# Side-chain swaps in a minibinder for ocnus

The target is ocnus, a Janus/ocnus family protein from Diptera.

Target sequence: MVDAKLDALETVNIDEGRFKYILIKVYGKEQTDGTEPSKLIVRGFTRSGFHSDIYDEVTELLQPLGLDSECLGGGKIEHRPDLKHIRIFSYSQGFGKADHYEARKLLLTKYPDYKIEVSDSDAY

Starting minibinder: QFRLRPVELSPEEEAEGRRLMERLAAASPEERKRLKAEFAAARPGGKSLLRRIKARYIEFFFLYRN

Modelled complex:
Amino acid sequence: MVDAKLDALETVNIDEGRFKYILIKVYGKEQTDGTEPSKLIVRGFTRSGFHSDIYDEVTELLQPLGLDSECLGGGKIEHRPDLKHIRIFSYSQGFGKADHYEARKLLLTKYPDYKIEVSDSDAY
Amino acid sequence: QFRLRPVELSPEEEAEGRRLMERLAAASPEERKRLKAEFAAARPGGKSLLRRIKARYIEFFFLYRN
Repeated sequence: MVDAKLDALETVNIDEGRFKYILIKVYGKEQTDGTEPSKLIVRGFTRSGFHSDIYDEVTELLQPLGLDSECLGGGKIEHRPDLKHIRIFSYSQGFGKADHYEARKLLLTKYPDYKIEVSDSDAY
Repeated sequence: QFRLRPVELSPEEEAEGRRLMERLAAASPEERKRLKAEFAAARPGGKSLLRRIKARYIEFFFLYRN
């Protein structure tokens, strides 16, 4: 275990329905050999009006843990647990377009039985 | 108007961040990558400090990302 707080951080935390999401790289404490452990996480909540609202919540959570981060872009998710479907699309005007295929890979770790599609929609 | 994000910086770190942002705003796109790399390399913990400054001023850093 390289960084316990980093390892304990959920990889995926999203609501149901349709909402904005961001892809975030979170960094743990620098190791004695100069390397920095890191993990990608996905966050998205129906309560968030802007992509920046999501990142504000995440940075507030990370700060007392001593973890810093980078936002790697955003988009939207449509999460239909009744159908076991997720659609990933769009982009963030303020943060840029996330790598939706990276987000899909992460979502599959929590929802391995879902159909998760990436859409080329430009809908914001 | 850039909204400040909930990322804490000391007064000295705030001043360093403002100086970096001034340099990035005046620089060519080619120079911005170098300036950020120089900033991160100039001090112990500089990578973390740069990330915290970018998180605090995320709208600025998106605008000047090149």

All structures and binding changes here are computed predictions, not experimental measurements.

## p.Pro6Lys

What does p.Pro6Lys do in the binder's opening loop? It is predicted to impair binding. Pro6 rests against target Asp56 and Glu60, whereas the lysine mutant has no reliable placement. Proline's rigidity may matter more here than a charge complementing those acids.

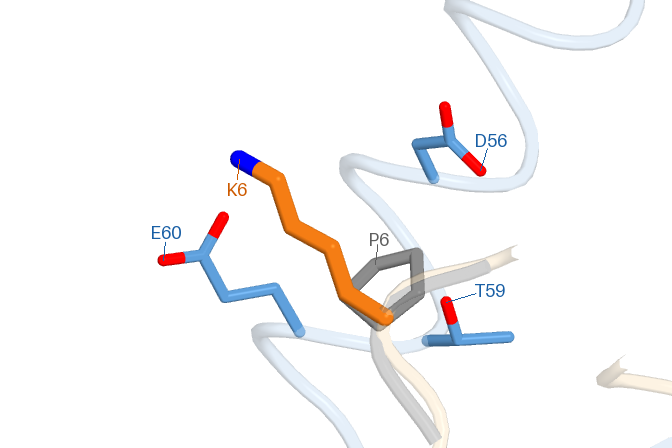
p.Pro6Lys near target Asp56, Thr59 and Glu60, with the old side chain gray, the new one orange and target residues blue. These views use one predicted model apiece and draw its polar contacts as dashes; the text counts only contacts that most of the models share.

## p.Arg5Gln

How does p.Arg5Gln fare next door? Predicted binding is essentially unchanged, so the starting design remains the running best. Arginine's salt bridge to target Asp56 gives way to hydrogen bonds with that residue's side chain and backbone, plus packing against target Tyr55. These apparently compensate for the lost charge.

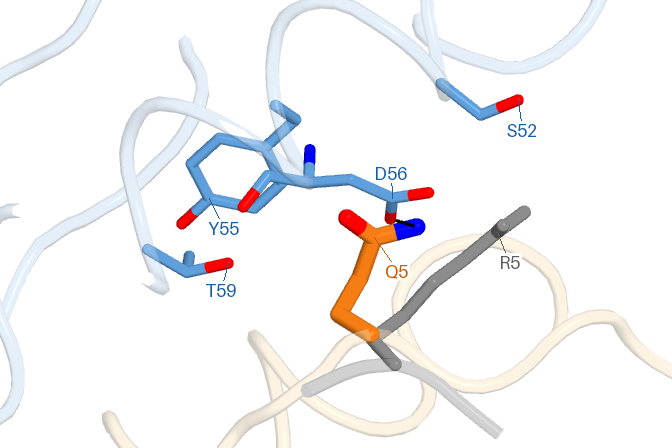
p.Arg5Gln beside target Ser52, Tyr55, Asp56 and Thr59.

## p.Arg5His

What about p.Arg5His? This mutant is expected to be a much stronger binder and becomes the running best. Histidine replaces the salt bridge by hydrogen bonding to target Asp56 and lying against it, while binder Phe62 shifts contact from target Gly96 to Gln93. The compact ring may fit especially well, but glutamine also forms hydrogen bonds here, so contacts alone do not explain the gain.

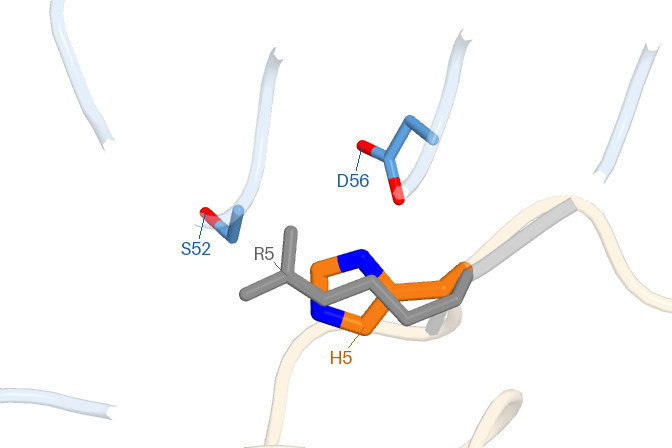
p.Arg5His beside target Ser52 and Asp56.

## p.Pro6Ala

With His5 in place, what follows from p.Pro6Ala? A weaker binder is expected. Alanine retains proline's contacts with target Asp56 and Glu60, and even adds a backbone hydrogen bond to Asp56. As with lysine, the cost may come from a floppier loop.

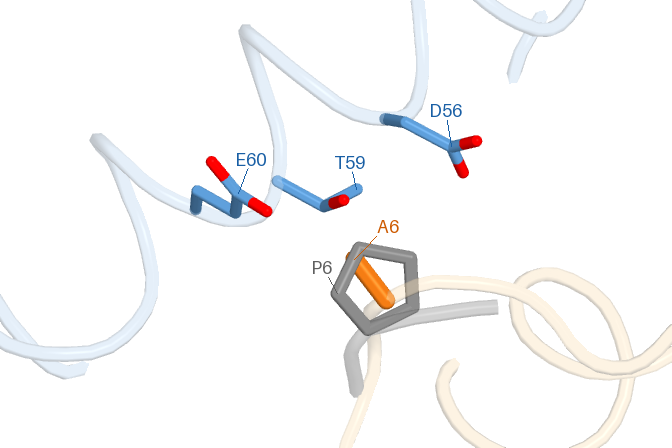
p.Pro6Ala near target Asp56, Thr59 and Glu60.

## p.Arg3Val and p.His5Val

What happens when the loop takes both p.Arg3Val and p.His5Val? The pair is predicted to impair binding severely, and the complex becomes uncertain. Arg3 normally hydrogen bonds to target Ser52 and forms salt bridges with Asp53 and Asp56, the last also being His5's partner. Valine's side chain offers neither interaction, though the blame cannot be divided between the swaps.

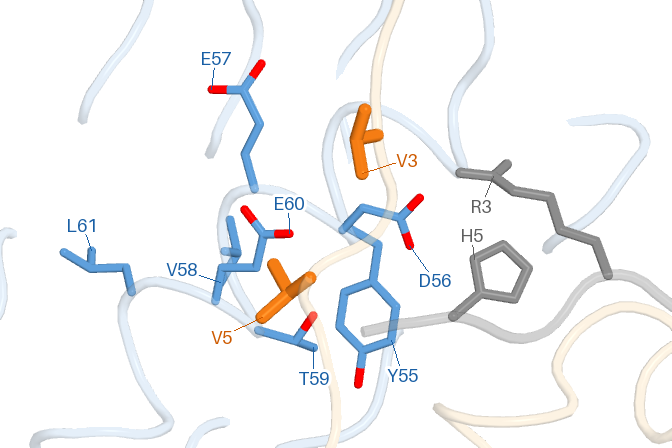
p.Arg3Val and p.His5Val overlaid on the earlier pose, near target Tyr55, Asp56, Thr59 and Glu60.

## p.Arg51Lys and p.Phe62Trp

How do p.Arg51Lys in binder helix 3 and p.Phe62Trp in helix 4 fare together? Expect a far weaker binder, with no dependable pose. Arg51 forms salt bridges with target Glu36 and Asp68 and leans on Tyr27, while Phe62 covers target Gln93, Gly94 and Phe95. Lysine lacks arginine's broad, flat tip and tryptophan adds bulk, so either could be responsible.

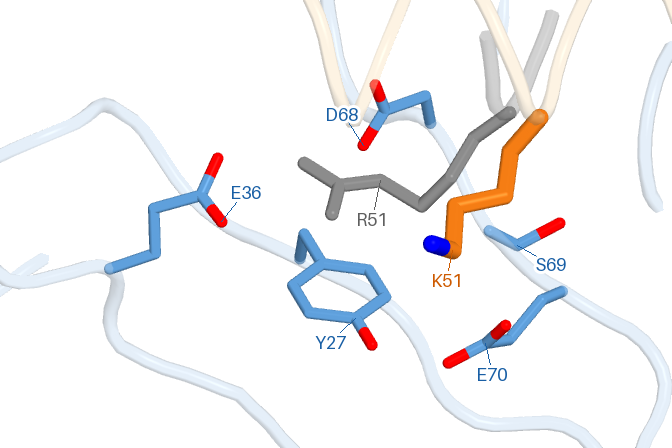
p.Arg51Lys overlaid on the earlier pose, near target Tyr27, Glu36, Asp68, Ser69 and Glu70.

## p.Ile58Val

What does p.Ile58Val do in helix 4? The swap is predicted to impair binding. Valine still meets target Tyr55 and Phe95, and binder Lys54 gains a salt bridge to target Glu70. The smaller side chain probably fills the space against the aromatic rings less completely.

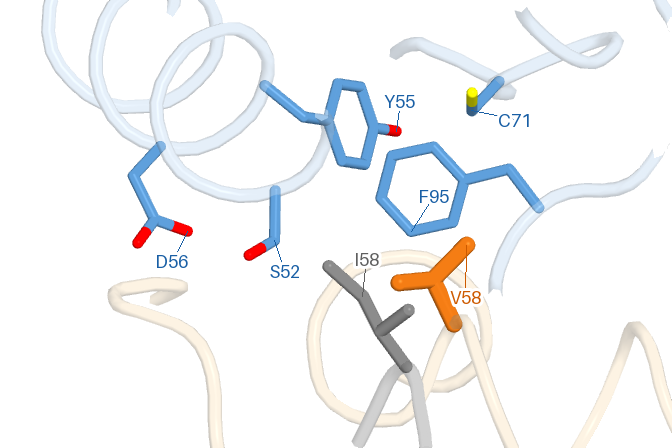
p.Ile58Val among target Ser52, Tyr55, Asp56, Cys71 and Phe95.

## p.Pro29Gly

What is the effect of p.Pro29Gly in helix 2? Binding is predicted to stay about the same, and the swap is not kept. Neither residue makes lasting contact with the target, which probably explains the indifference.

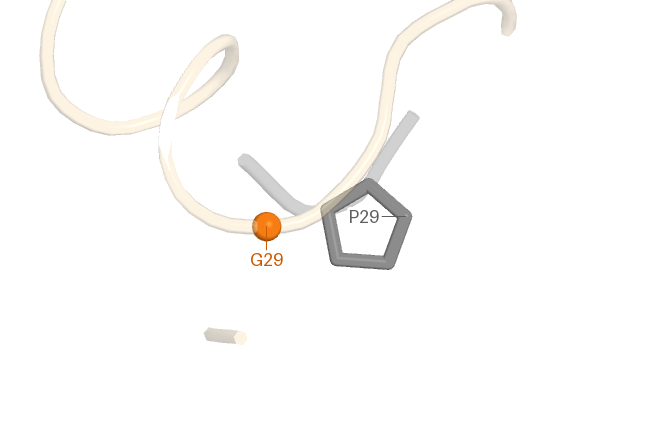
p.Pro29Gly, with no target residue close enough to draw.

## p.Arg51Met

Where does p.Arg51Met leave the binder? It is expected to be much weaker, and its position on the target is unresolved. Methionine is long and might still reach target Tyr27, but it cannot reproduce the salt bridges to Glu36 and Asp68. This single swap points to Arg51 as an anchor.

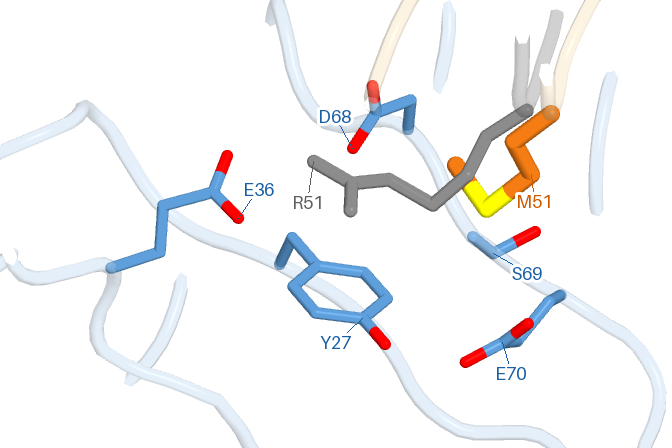
p.Arg51Met overlaid on the earlier pose, near target Tyr27, Glu36, Asp68, Ser69 and Glu70.

## p.Lys47Arg and p.Arg51Val

What comes of pairing p.Lys47Arg with p.Arg51Val in helix 3? Together they are predicted to impair binding greatly, leaving no convincing arrangement. Lys47 only grazes target Glu36, whereas Arg51 grips both Glu36 and Asp68. Given the methionine result, short, uncharged valine is the likelier cause, although this mutant cannot separate the swaps.

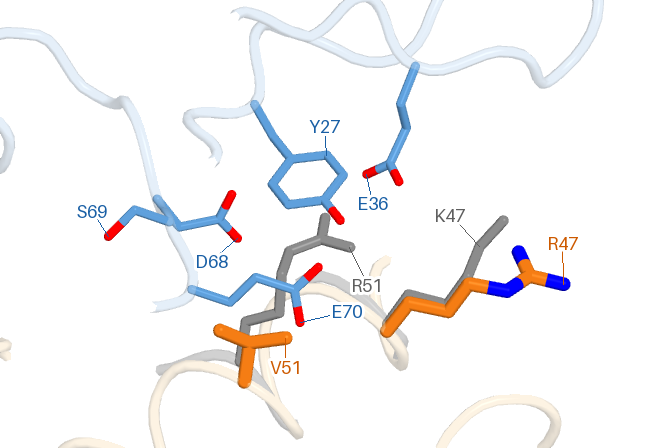
p.Lys47Arg and p.Arg51Val overlaid on the earlier pose, near target Tyr27, Glu36 and Asp68.

## p.Glu8Lys and p.Glu59Arg

How do the charge reversals p.Glu8Lys and p.Glu59Arg turn out? A much weaker binder is expected, without a trustworthy pose. Loop residue Glu8 hydrogen bonds to and rests against target Gln63, while Glu59 in helix 4 just brushes target Ser52. Both partners are neutral, and the contacts do not show which swap does the damage.

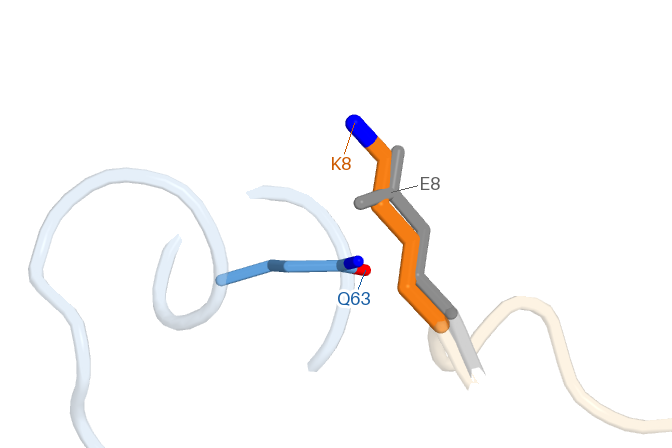
p.Glu8Lys beside target Gln63.

## p.Ser48Glu

What does p.Ser48Glu do in helix 3? It is predicted to impair binding sharply, and the mutant finds no settled position. Serine's small hydroxyl group hydrogen bonds to target Asp68. Glutamate would put a larger, negative group beside that acid, probably causing repulsion and crowding.

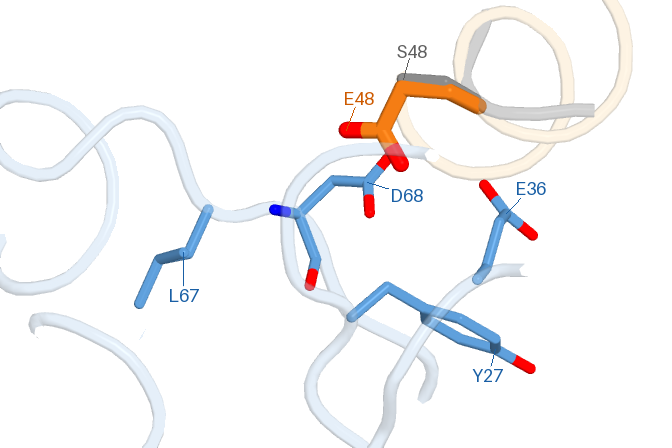
p.Ser48Glu overlaid on the earlier pose, near target Tyr27, Glu36, Leu67 and Asp68.

## p.Arg3Glu

And p.Arg3Glu, back in the opening loop? This mutant is expected to be a far weaker binder. Arginine's links to target Ser52, Asp53 and Asp56 vanish, and glutamate makes no lasting contact in return. As the valine pair also suggests, this acidic patch seems to need a positive partner at position 3.

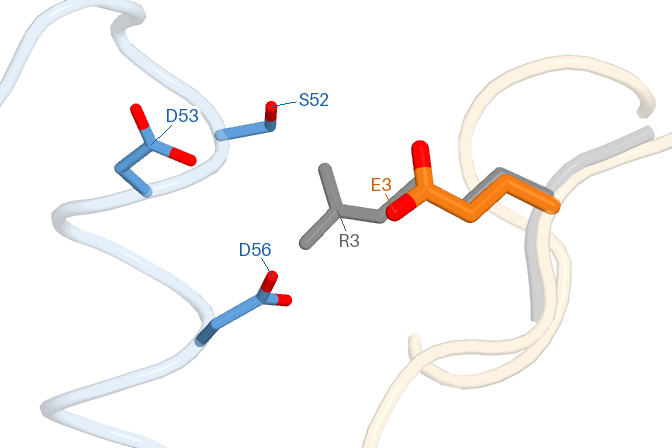
p.Arg3Glu near target Ser52, Asp53 and Asp56.

## p.Glu59Asp and p.Phe62Ile

What results from p.Glu59Asp with p.Phe62Ile in helix 4? The pair is predicted to improve binding, and both swaps enter the running best. Asp59 gives up glutamate's faint contact with target Ser52, while Ile62 keeps target Gly94 but lets go of Gln93 and Phe95. Losing contacts does not explain a gain, and neither swap can be credited alone.

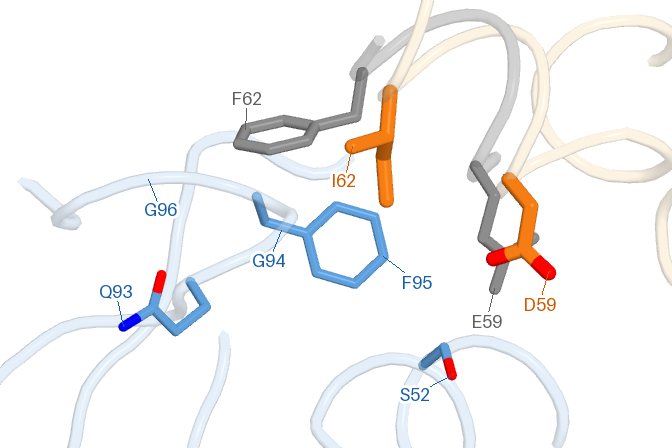
p.Glu59Asp and p.Phe62Ile near target Ser52, Gln93, Gly94, Phe95 and Gly96.

## p.Lys47Arg

How does p.Lys47Arg fare by itself? The mutant is expected to be a stronger binder and takes over as the running best. Lysine merely skims target Gly34 and Glu36. Arginine forms salt bridges with target Glu30 and Glu36, lies against Glu36 and hydrogen bonds to the Gly34 backbone. Its forked tip probably spans this acidic loop better, and the result supports blaming Val51 in the earlier pairing.

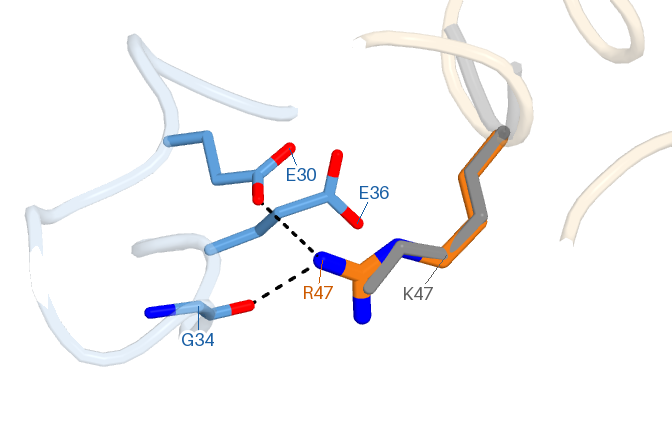
p.Lys47Arg beside target Glu30, Gly34 and Glu36.

## p.Pro6Lys and p.Ile58Thr

What happens when p.Pro6Lys accompanies p.Ile58Thr? The combination is predicted to impair binding heavily. Lys6 loses proline's seat on target Asp56 and Glu60, only brushing Thr59 and Glu60. Smaller, polar Thr58 keeps target Phe95 but loses Tyr55. New contacts elsewhere, including binder Arg52 against target Asp68, do not compensate. Earlier results at both positions suggest that each swap may contribute.

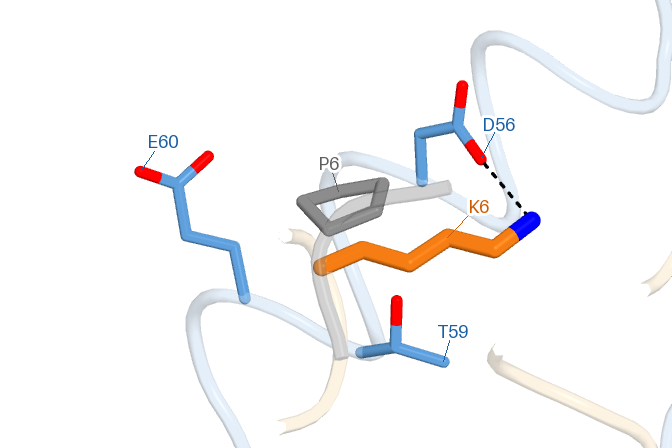
p.Pro6Lys near target Asp56, Thr59 and Glu60.

## p.Val7Thr

What does p.Val7Thr do in the opening loop? Expect a weaker binder. Like valine, threonine sits at the fringe of target Thr59 and Gln63, but farther away binder Ala55 loses contact with target Tyr55. A small shift in the binder's seating could be responsible.

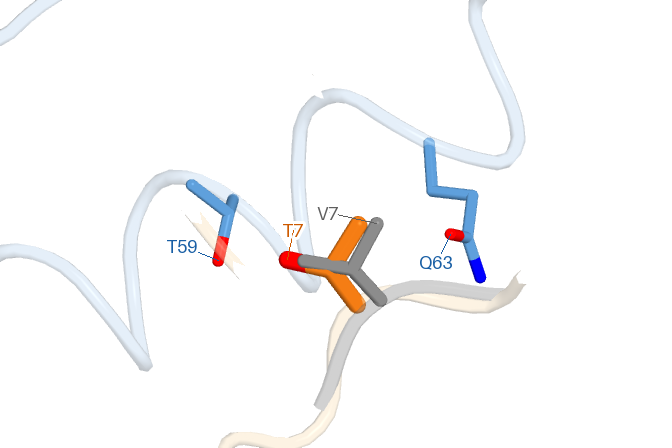
p.Val7Thr near target Thr59 and Gln63.

## p.Val7Ile

How does p.Val7Ile compare with the running best? It is predicted to impair binding. Isoleucine makes the same glancing contacts with target Thr59 and Gln63 as valine, so these do not explain the loss. Valine may simply combine the most suitable size and polarity of those tried.

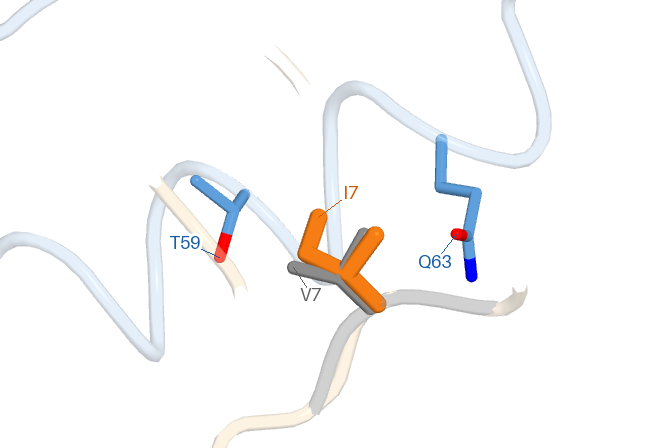
p.Val7Ile near target Thr59 and Gln63.

## The resulting design

The best design overall carries p.Arg5His, p.Lys47Arg, p.Glu59Asp and p.Phe62Ile. It is expected to be a much stronger binder than the starting design, and its interface is modelled with confidence.

Final minibinder: QFRLHPVELSPEEEAEGRRLMERLAAASPEERKRLKAEFAAARPGGRSLLRRIKARYIDFFILYRN

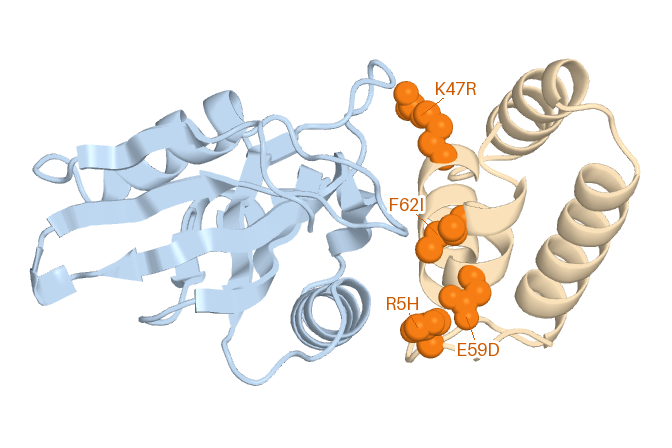
The whole final complex, with the target pale blue, the binder pale orange and side chains that differ from the start as orange spheres.

## What the predictions favor

Against the target's acidic helix, the predictions favor a binder loop with positive Arg3 and hydrogen-bonding His5 at target Asp56, followed by rigid Pro6 over Asp56 and Glu60. Valine does best among the residues tried at position 7. Binder Glu8 meets target Gln63, though its role is never tested alone.

In binder helix 3, they favor Arg47 against target Glu30 and Glu36, Arg51 against target Glu36 and Asp68, and small, polar Ser48 beside Asp68. Nonpolar packing completes the interface, with binder Ala55 on target Tyr55 and Ile58 against Tyr55 and Phe95. Binder Ile62, on target Gly94, is supported only together with Asp59.

The predictions argue against acids at binder positions 3 and 48, replacing Pro6 or Arg51, and shrinking Ile58. A positive charge is not enough by itself on this acidic surface, since histidine is preferred to arginine at position 5, proline to lysine at 6, and arginine to lysine at 47.